# Editing a nanobody against a gastropod fatty acid-binding protein

The target was a liver-like fatty acid-binding protein from Gastropoda.

Target sequence: MDALLGKWQVIKEETVGMEEFLKAAGLPQDVVDLYTKLDYTVSTEKEGDGYKTHIVMEGVGEQDYTWKFGEEFEYAAIDGTKPRLAITKGENDTIVESYKLADVNREWTVTRSMDGDKMVAVTASKNGQMTQKLRKV

Starting nanobody, numbered sequentially along the chain: QVQLQESGGGLVQPGGSLRLSCAASGSIFRILNTGWYRQVPGKERELVATIVAGIGFLFADSARGRFTISRGNAKNTVYLQMNNLKPEDTAVYYCWSTFSDDPGKATWGQGTQVTVSS

The two are predicted to dock like this:
């Protein structure tokens, strides 16, 4: 976890599988094109005996939430949904974010790990997966 | 079978406002991804605004600052609020949606006419 603290910015040029992942979700090509241009940051810091995460999506909005490992919570997403999220430790110093939208029976995960000085974020659902890399800023 | 029905179109003066609605029927699942396109006869459809789960609201440049898109609460409804309408906004407006049970399949509505007369 300590290696994943701080502020991280997506490296859009190193994103893999995003167009295929979004098209498998039924998104029209024009919508997919808007998505591939989005820039965002994710920042995590210790707060008390837990953590605070702040996400900024350029031109869209921002959100934050506080969390502790293994304790599921609900947050208000920018898109107007209320996902439940549990963040757990995975294998080999990874963290796993498990998302649920119970009222629509939708689940996905984001697995975060270190690759050298970059963070790797793998988003997976029944539609497939995509990989993004982030640099510390 | 899931069906989408647009409503709220009509004739309006330049500078006026309209609120379009898109209502889903035939599904017990909520609208997941959704948005609005418009089409002028003889031209290709163009994106206006979209809501994408996990991301938020995105707008085409032509709509930014004048239009807003929102979800209805438990009614499987999506709204497009259009303000400061211009003659070039005249078109048939279509909604599209995916649903949580079949996210790979988009459903499209039949369209509603918006006419901005000069």
């Amino acid at each position: 976890m300590d290696a994943l603290l701080g502020k991280w910015q997506v490296i859009k040029e190193e994103t893999v599988g995003m167009e295929e992942f979004l098209k498998a979700a039924g998104l029209p090509q024009d919508v997919v094109d808007l998505y591939t241009k989005l820039d965002y940051t994710v920042s995590t810091e210790k707060e008390g005996d837990g953590y605070k995460t702040h996400i900024v999506m350029e031109g869209v909005g921002e959100q934050d939430y506080t969390w502790k490992f293994g304790e599921e919570f609900e947050y208000a997403a920018i898109d107007g949904t209320k996902p439940r999220l549990a963040i757990t430790k995975g294998e080999n110093d990874t963290i796993v974010e498990s998302y649920k939208l119970a009222d629509v029976n939708r689940e996905w995960t984001v697995t975060r790990s270190m690759d050298g000085d970059k963070m790797v974020a793998v988003t997976a659902s029944k539609n497939g997966q995509m990989t993004q890399k982030l640099r510390k800023v | 079978q899931v069906q989408l029905q647009e409503s709220g179109g009509g004739l309006v003066q330049p500078g006026g406002s309209l609120r379009l609605s898109c209502a889903a029927s035939g599904s017990i699942f909520r609208i997941l991804n959704t948005g609005w396109y418009r089409q002028v006869p003889g031209k290709e459809r163009e994106l206006v605004a979209t809501i994408v789960a996990g991301i938020g609201f995105l707008f085409a440049d032509s709509a930014r600052g004048r239009f807003t898109i929102s979800r209805g609460n438990a009614k499987n409804t999506v709204y497009l609020q259009m303000n400061n309408l211009k003659p070039e906004d005249t078109a048939v407006y279509y909604c599209w949606s995916t649903f949580s049970d079949d996210p790979g399949k988009a459903t499209w509505g039949q369209g509603t006419q918006v006419t901005v007369s000069s």

All structures and effects on binding here were a prediction model's estimates, presumably reasonable but never measured.

## Round 1: T98Y

The T98Y variant, in CDR3, was predicted to be about as good a binder as the starting design, which remained the reference. The threonine had rested against target G26, whereas the tyrosine only grazed target A25 and R106. The ring found little to engage, and the salt bridge from binder R71 to target D79 disappeared without evident cost.

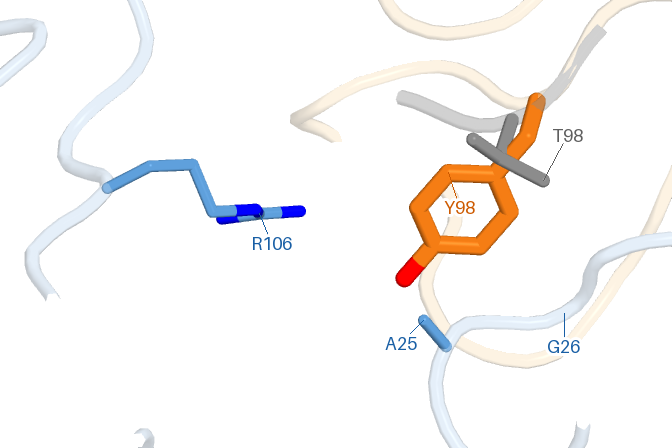
T98Y, with the old side chain in gray, the new one in orange, and target A25, G26 and R106 in blue. The close-ups each come from a single predicted structure, whose polar contacts are dashed; the text goes by what most predictions agree on, which may be fewer bonds.

## Round 2: L58A

In CDR2, L58A was modelled as roughly neutral for binding and was not kept. Alanine still met target L34 and Y35 but no longer reached L38, while binder F57 picked up target V60. The full bulk of leucine was apparently unnecessary on this hydrophobic patch.

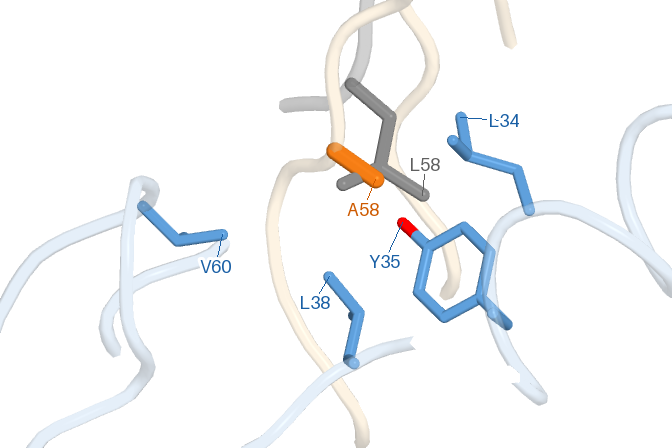
L58A beside target L34, Y35, L38 and V60.

## Round 3: R30S

The CDR1 variant R30S was compared with the reference, and its predicted binding was about equivalent, so arginine stayed. That arginine had lain against target D103 and V104 and formed a salt bridge with D103; serine merely brushed them. The charge pair probably contributed little, as is common where water competes for the partners.

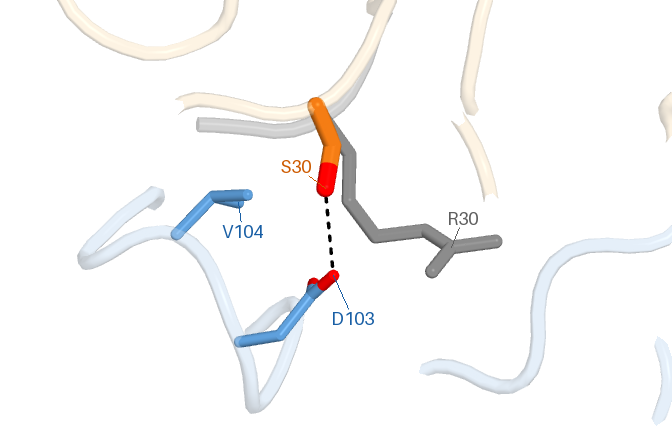
R30S near target D103 and V104.

## Round 4: I55F

The I55F variant, in CDR2, was a better predicted binder and became the reference. Isoleucine had touched target Y35 and M57. Phenylalanine kept Y35 and reached target M18, L22 and M130, while binder T50 gained a backbone hydrogen bond to Y35. The larger ring plausibly filled this greasy region better, since flexible methionines mould well around aromatics.

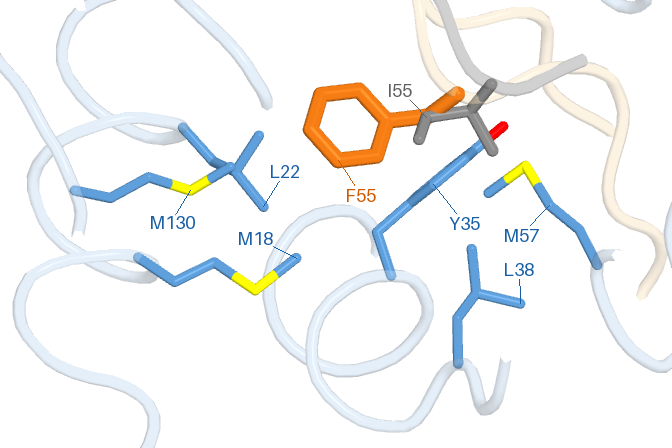
I55F among target M18, L22, Y35, M57 and M130.

## Round 5: L32Q

L32Q, in CDR1, hindered binding in the prediction and was dropped. Leucine had leaned on target R106; glutamine instead settled against target V104 and hydrogen-bonded to its backbone. New hydrogen bonds formed elsewhere too, but binder T50 and V52 lost their backbone bonds to target Y35, which may have made it a poor exchange.

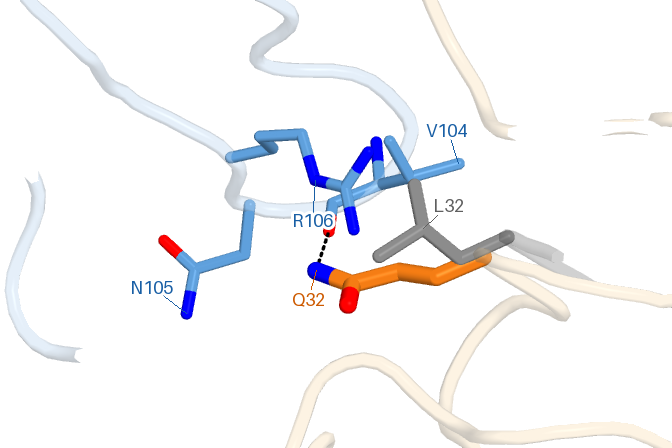
L32Q alongside target V104, N105 and R106.

## Round 6: F55I and G104Y

F55I in CDR2 was paired with G104Y in CDR3, and computed binding was far worse than the reference's. The restored isoleucine held target Y35 but gave up M18, L22 and M130. The tyrosine lay against target A24, which glycine had only skimmed. Losing the phenylalanine probably hurt, given round 4, but the tyrosine's share could not be separated. Neither edit was kept.

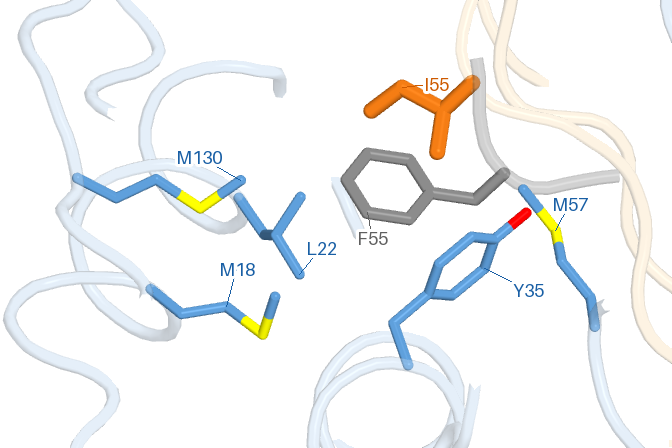
F55I with target M18, L22, Y35, M57 and M130.

## Round 7: L58I

The L58I variant was expected to bind about as well as the reference, which stayed unchanged. Isoleucine preserved this CDR2 position's contacts with target L34, Y35 and L38 and let go of V60. Together with round 2, this suggested that the patch accepted nonpolar side chains of varied shape.

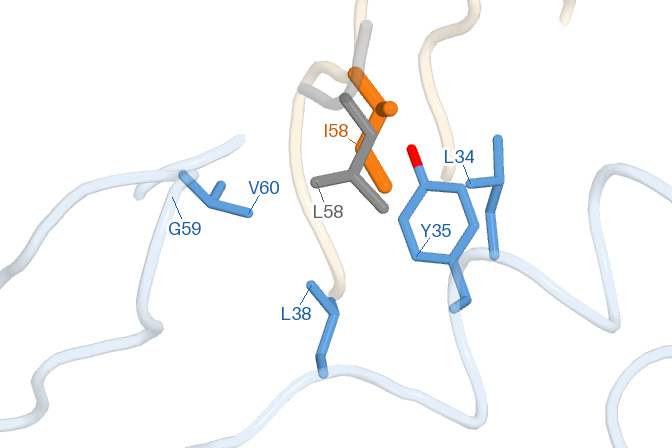
L58I near target L34, Y35, L38 and V60.

## Round 8: F57I and L58A

Together, the CDR2 edits F57I and L58A were predicted to help binding, and both entered the reference. Binder I57 retained the phenylalanine's contacts with target I78 and D79 and added V60, while binder A58 still covered target L34, Y35 and L38. Backbone hydrogen bonds appeared from binder G56 to target D79 and from binder A53 to target R106, although F55 left target M18 and Y35.

Smaller side chains may have let the loop seat more closely. L58A had been neutral in an earlier background, but F57I was never tried alone, so the gain belonged to the pair.

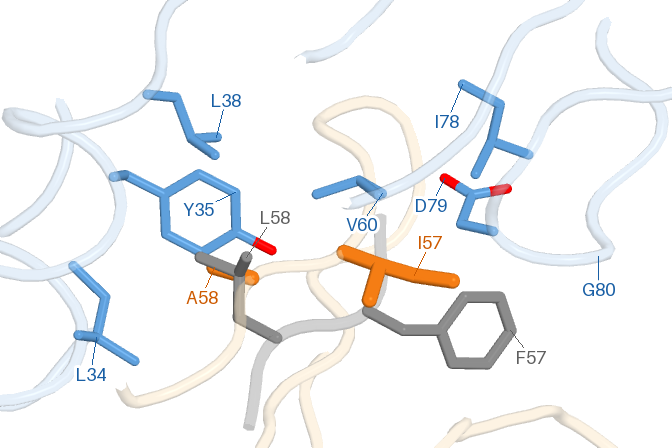
F57I and L58A with target L34, Y35, L38, V60, I78 and D79.

## Round 9: L32E

Set against the new reference, the CDR1 variant L32E was judged a worse predicted binder and was discarded. Glutamate touched target V104 and R106, as leucine had, and added a salt bridge to R106. However, binder A53 lost its backbone bond to that arginine, and binder R30 its bridge to target D103. The new charge pair perhaps failed to repay the cost of stripping water from a carboxylate.

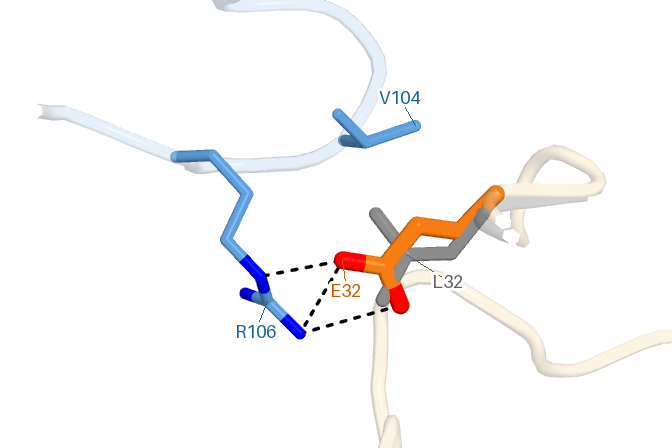
L32E beside target V104 and R106.

## Round 10: V52I

The V52I variant, in CDR2, was modelled as a worse binder than the reference, so valine stayed. Isoleucine kept the contacts with target L27 and Y35, including the backbone hydrogen bond to Y35, and also reached V31. The contacts did not explain the decline; crowding by the extra carbon was only a possibility.

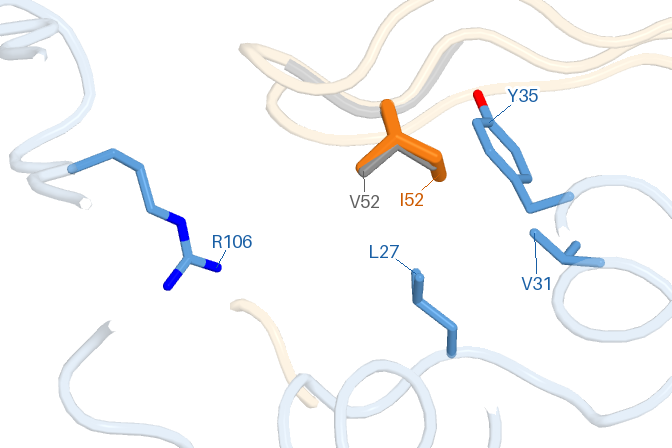
V52I among target L27, V31, Y35 and R106.

## Round 11: F55L and P103A

Combining F55L in CDR2 with P103A in CDR3 hindered computed binding, and neither was retained. In this reference F55 sat against target F21, whereas leucine met target L22 and Y35. Alanine lost the proline's faint touch on target A25 and G26. Binder D102 gained salt bridges to target R106 and K126, but binder A53 and G56 lost backbone bonds to the target. Either the missing aromatic ring or a looser CDR3 could have been responsible.

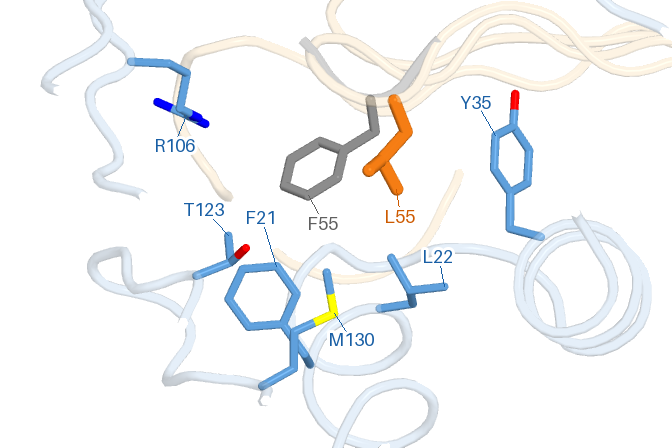
F55L with target F21, L22, Y35 and R106.

## Round 12: G54N and I57V

The variant carrying G54N and I57V, both in CDR2, was judged far worse than the reference in predicted binding and was dropped. Asparagine met target W108 but lacked the glycine's backbone hydrogen bond to target D79. Valine only skimmed target V60, I78 and D79, where isoleucine had sat firmly. Both edits seemed to loosen the hold around D79, and neither could be blamed alone.

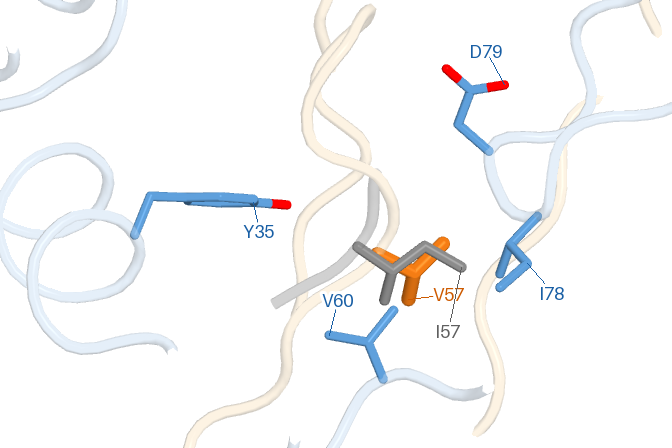
I57V near target Y35, V60, I78 and D79.

## Round 13: A58S

The A58S variant was a far worse predicted binder, and the reference kept its CDR2 alanine. Serine stayed against target L34 and Y35 but lost L38. Alanine had missed L38 harmlessly in round 2, so polarity was the likelier cause: a hydroxyl pressed onto a hydrophobic patch gives up water with little in return.

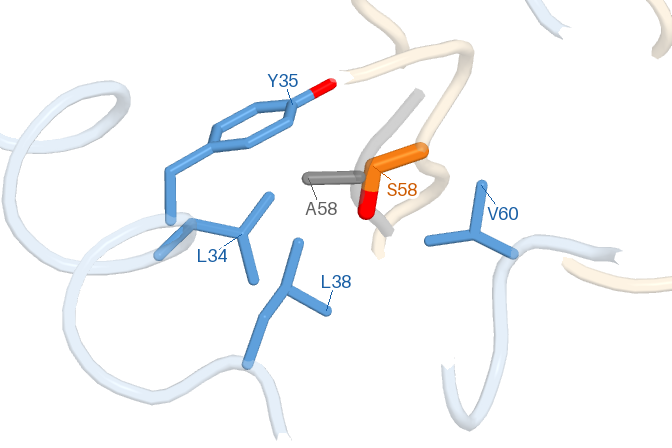
A58S beside target L34, Y35, L38 and V60.

## Round 14: L32D and I51Y

L32D in CDR1 with I51Y in CDR2 was computed to hinder binding, and the pair was set aside. Aspartate traded the leucine's packing against target R106 for a salt bridge, while tyrosine kept target D79 and added T81. Binder L47 lost target D30 and L34. The result echoed the other polar replacements of L32, though the tyrosine might also have contributed.

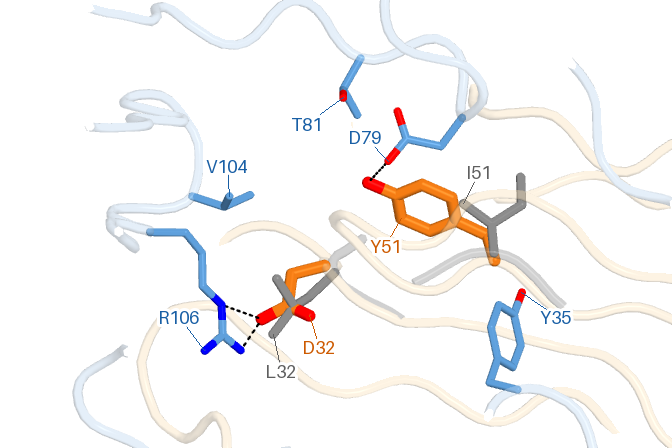
I51Y and L32D with target D79, T81, V104 and R106.

## Round 15: T98I

The CDR3 variant T98I was weighed against the reference, was predicted to bind better, and replaced it. By this stage the threonine had no stable contact with the target, whereas isoleucine nestled against target P28 and V31. The pose shifted as well: binder F55 gained target A25 and L27, binder A53 gained target V104, and binder L32 left V104 and R106.

A branched hydrophobic side chain seemed to suit this nonpolar spot. Tyrosine had brought no gain at this position, albeit in an earlier background.

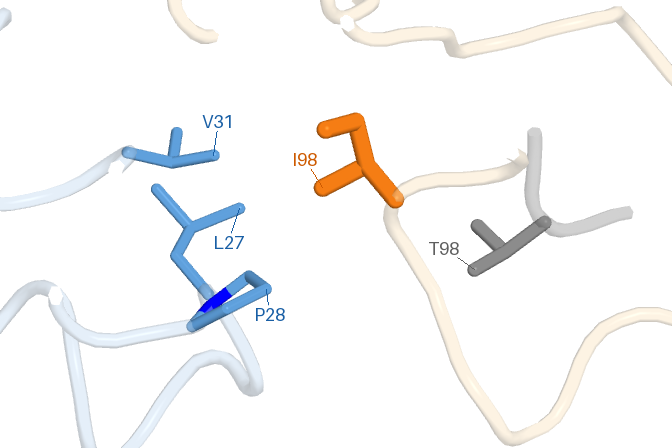
T98I with target L27, P28 and V31, the old binder laid onto the new pose.

## Round 16: G104N

The G104N variant, in CDR3, was expected to bind far worse than the reference and was rejected. Glycine had made no lasting contact, and asparagine only brushed target A24, A25 and G26. The contacts that binder A53 and F55 had just gained vanished. Glycine may have allowed a loop conformation that larger residues disfavor, which would also fit round 6.

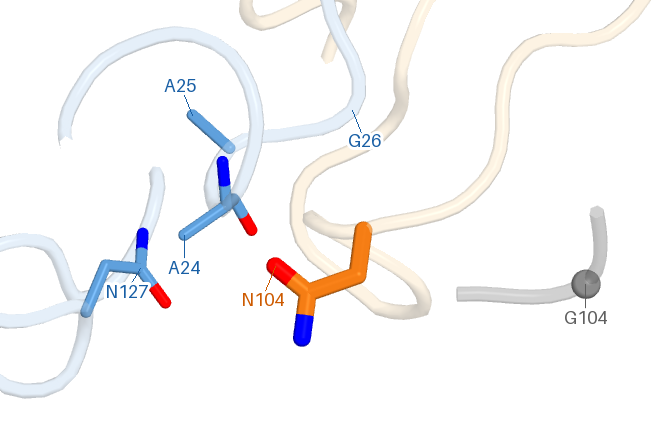
G104N near target A24, A25 and G26, with the old binder superposed on the new pose.

## Round 17: P103G

P103G, also in CDR3, greatly hindered predicted binding, so proline stayed. Neither residue engaged the target consistently, and local contacts offered no explanation. Again binder A53 lost target V104, and F55 lost target A25 and L27. Proline restricts the backbone while glycine frees it, so the edit may have unsettled a loop that supported the pose.

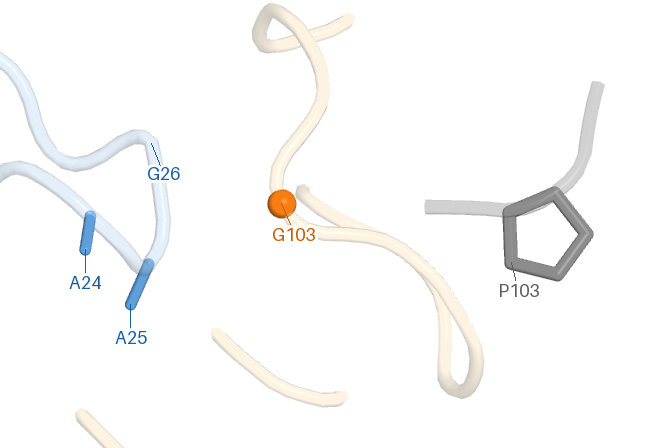
P103G near target A24, A25 and G26, with the old binder overlaid on the new pose.

## Round 18: G56H

Compared with the reference, the CDR2 variant G56H was judged far worse in modelled binding and was not kept. Glycine had made backbone hydrogen bonds to target Y35 and D79. Histidine kept the bond to Y35 and touched target M57 but lost D79, and the same A53 and F55 contacts fell away. A side chain here probably distorted the binder's loop.

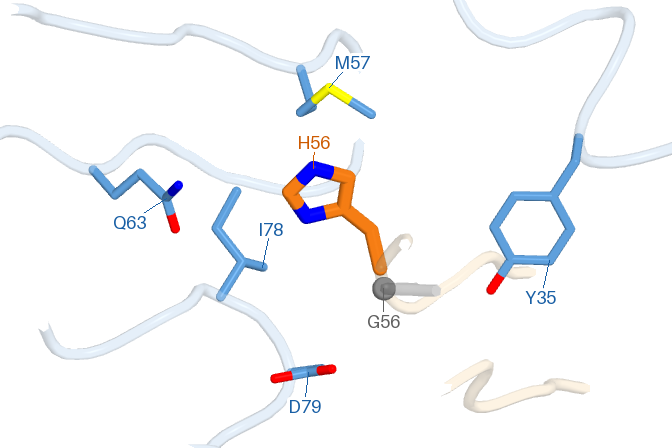
G56H among target Y35, M57, I78 and D79.

## The final design: I55F, F57I, L58A and T98I

The best design was the reference from round 15. It was predicted to bind far better than the starting nanobody, and its interface was modelled with confidence.

Final sequence: QVQLQESGGGLVQPGGSLRLSCAASGSIFRILNTGWYRQVPGKERELVATIVAGFGIAFADSARGRFTISRGNAKNTVYLQMNNLKPEDTAVYYCWSIFSDDPGKATWGQGTQVTVSS

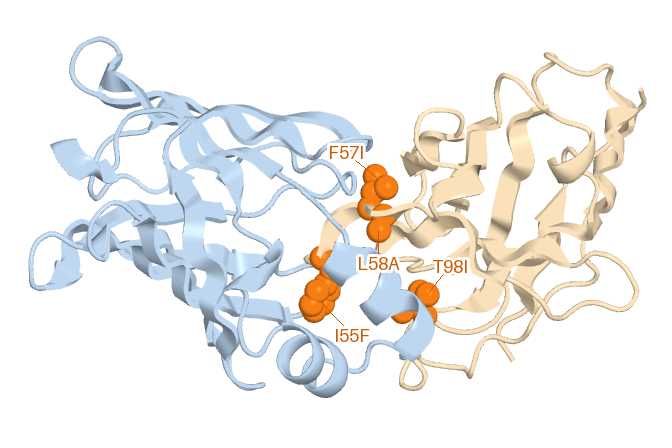
The whole final complex, with the target in pale blue, the binder in pale orange and the side chains that differ from the start as orange spheres.

## What the predictions favored

CDR2 carried much of the interface. The predictions favored an aromatic ring at binder position 55, against target L22, A25, L27, Y35 and R106. They also favored isoleucine at 57, against target V60, I78 and D79, paired with a small nonpolar residue at 58 over target L34, Y35 and L38. Binder glycines 54 and 56 supplied backbone hydrogen bonds to target D79, and valine was preferred to isoleucine at 52.

In CDR3, the preference was for isoleucine at 98, against target P28 and V31, and for keeping binder P103 and G104, probably for loop shape. Framework residues Y37 and L47 also met the target helix around D30, but were never varied.

The predictions argued against a hydroxyl at binder position 58, polar or acidic residues at 32, and replacing the glycines at 56 and 104, or possibly 54. Added salt bridges did not rescue any variant; the predicted gains came with well-fitted hydrophobic side chains.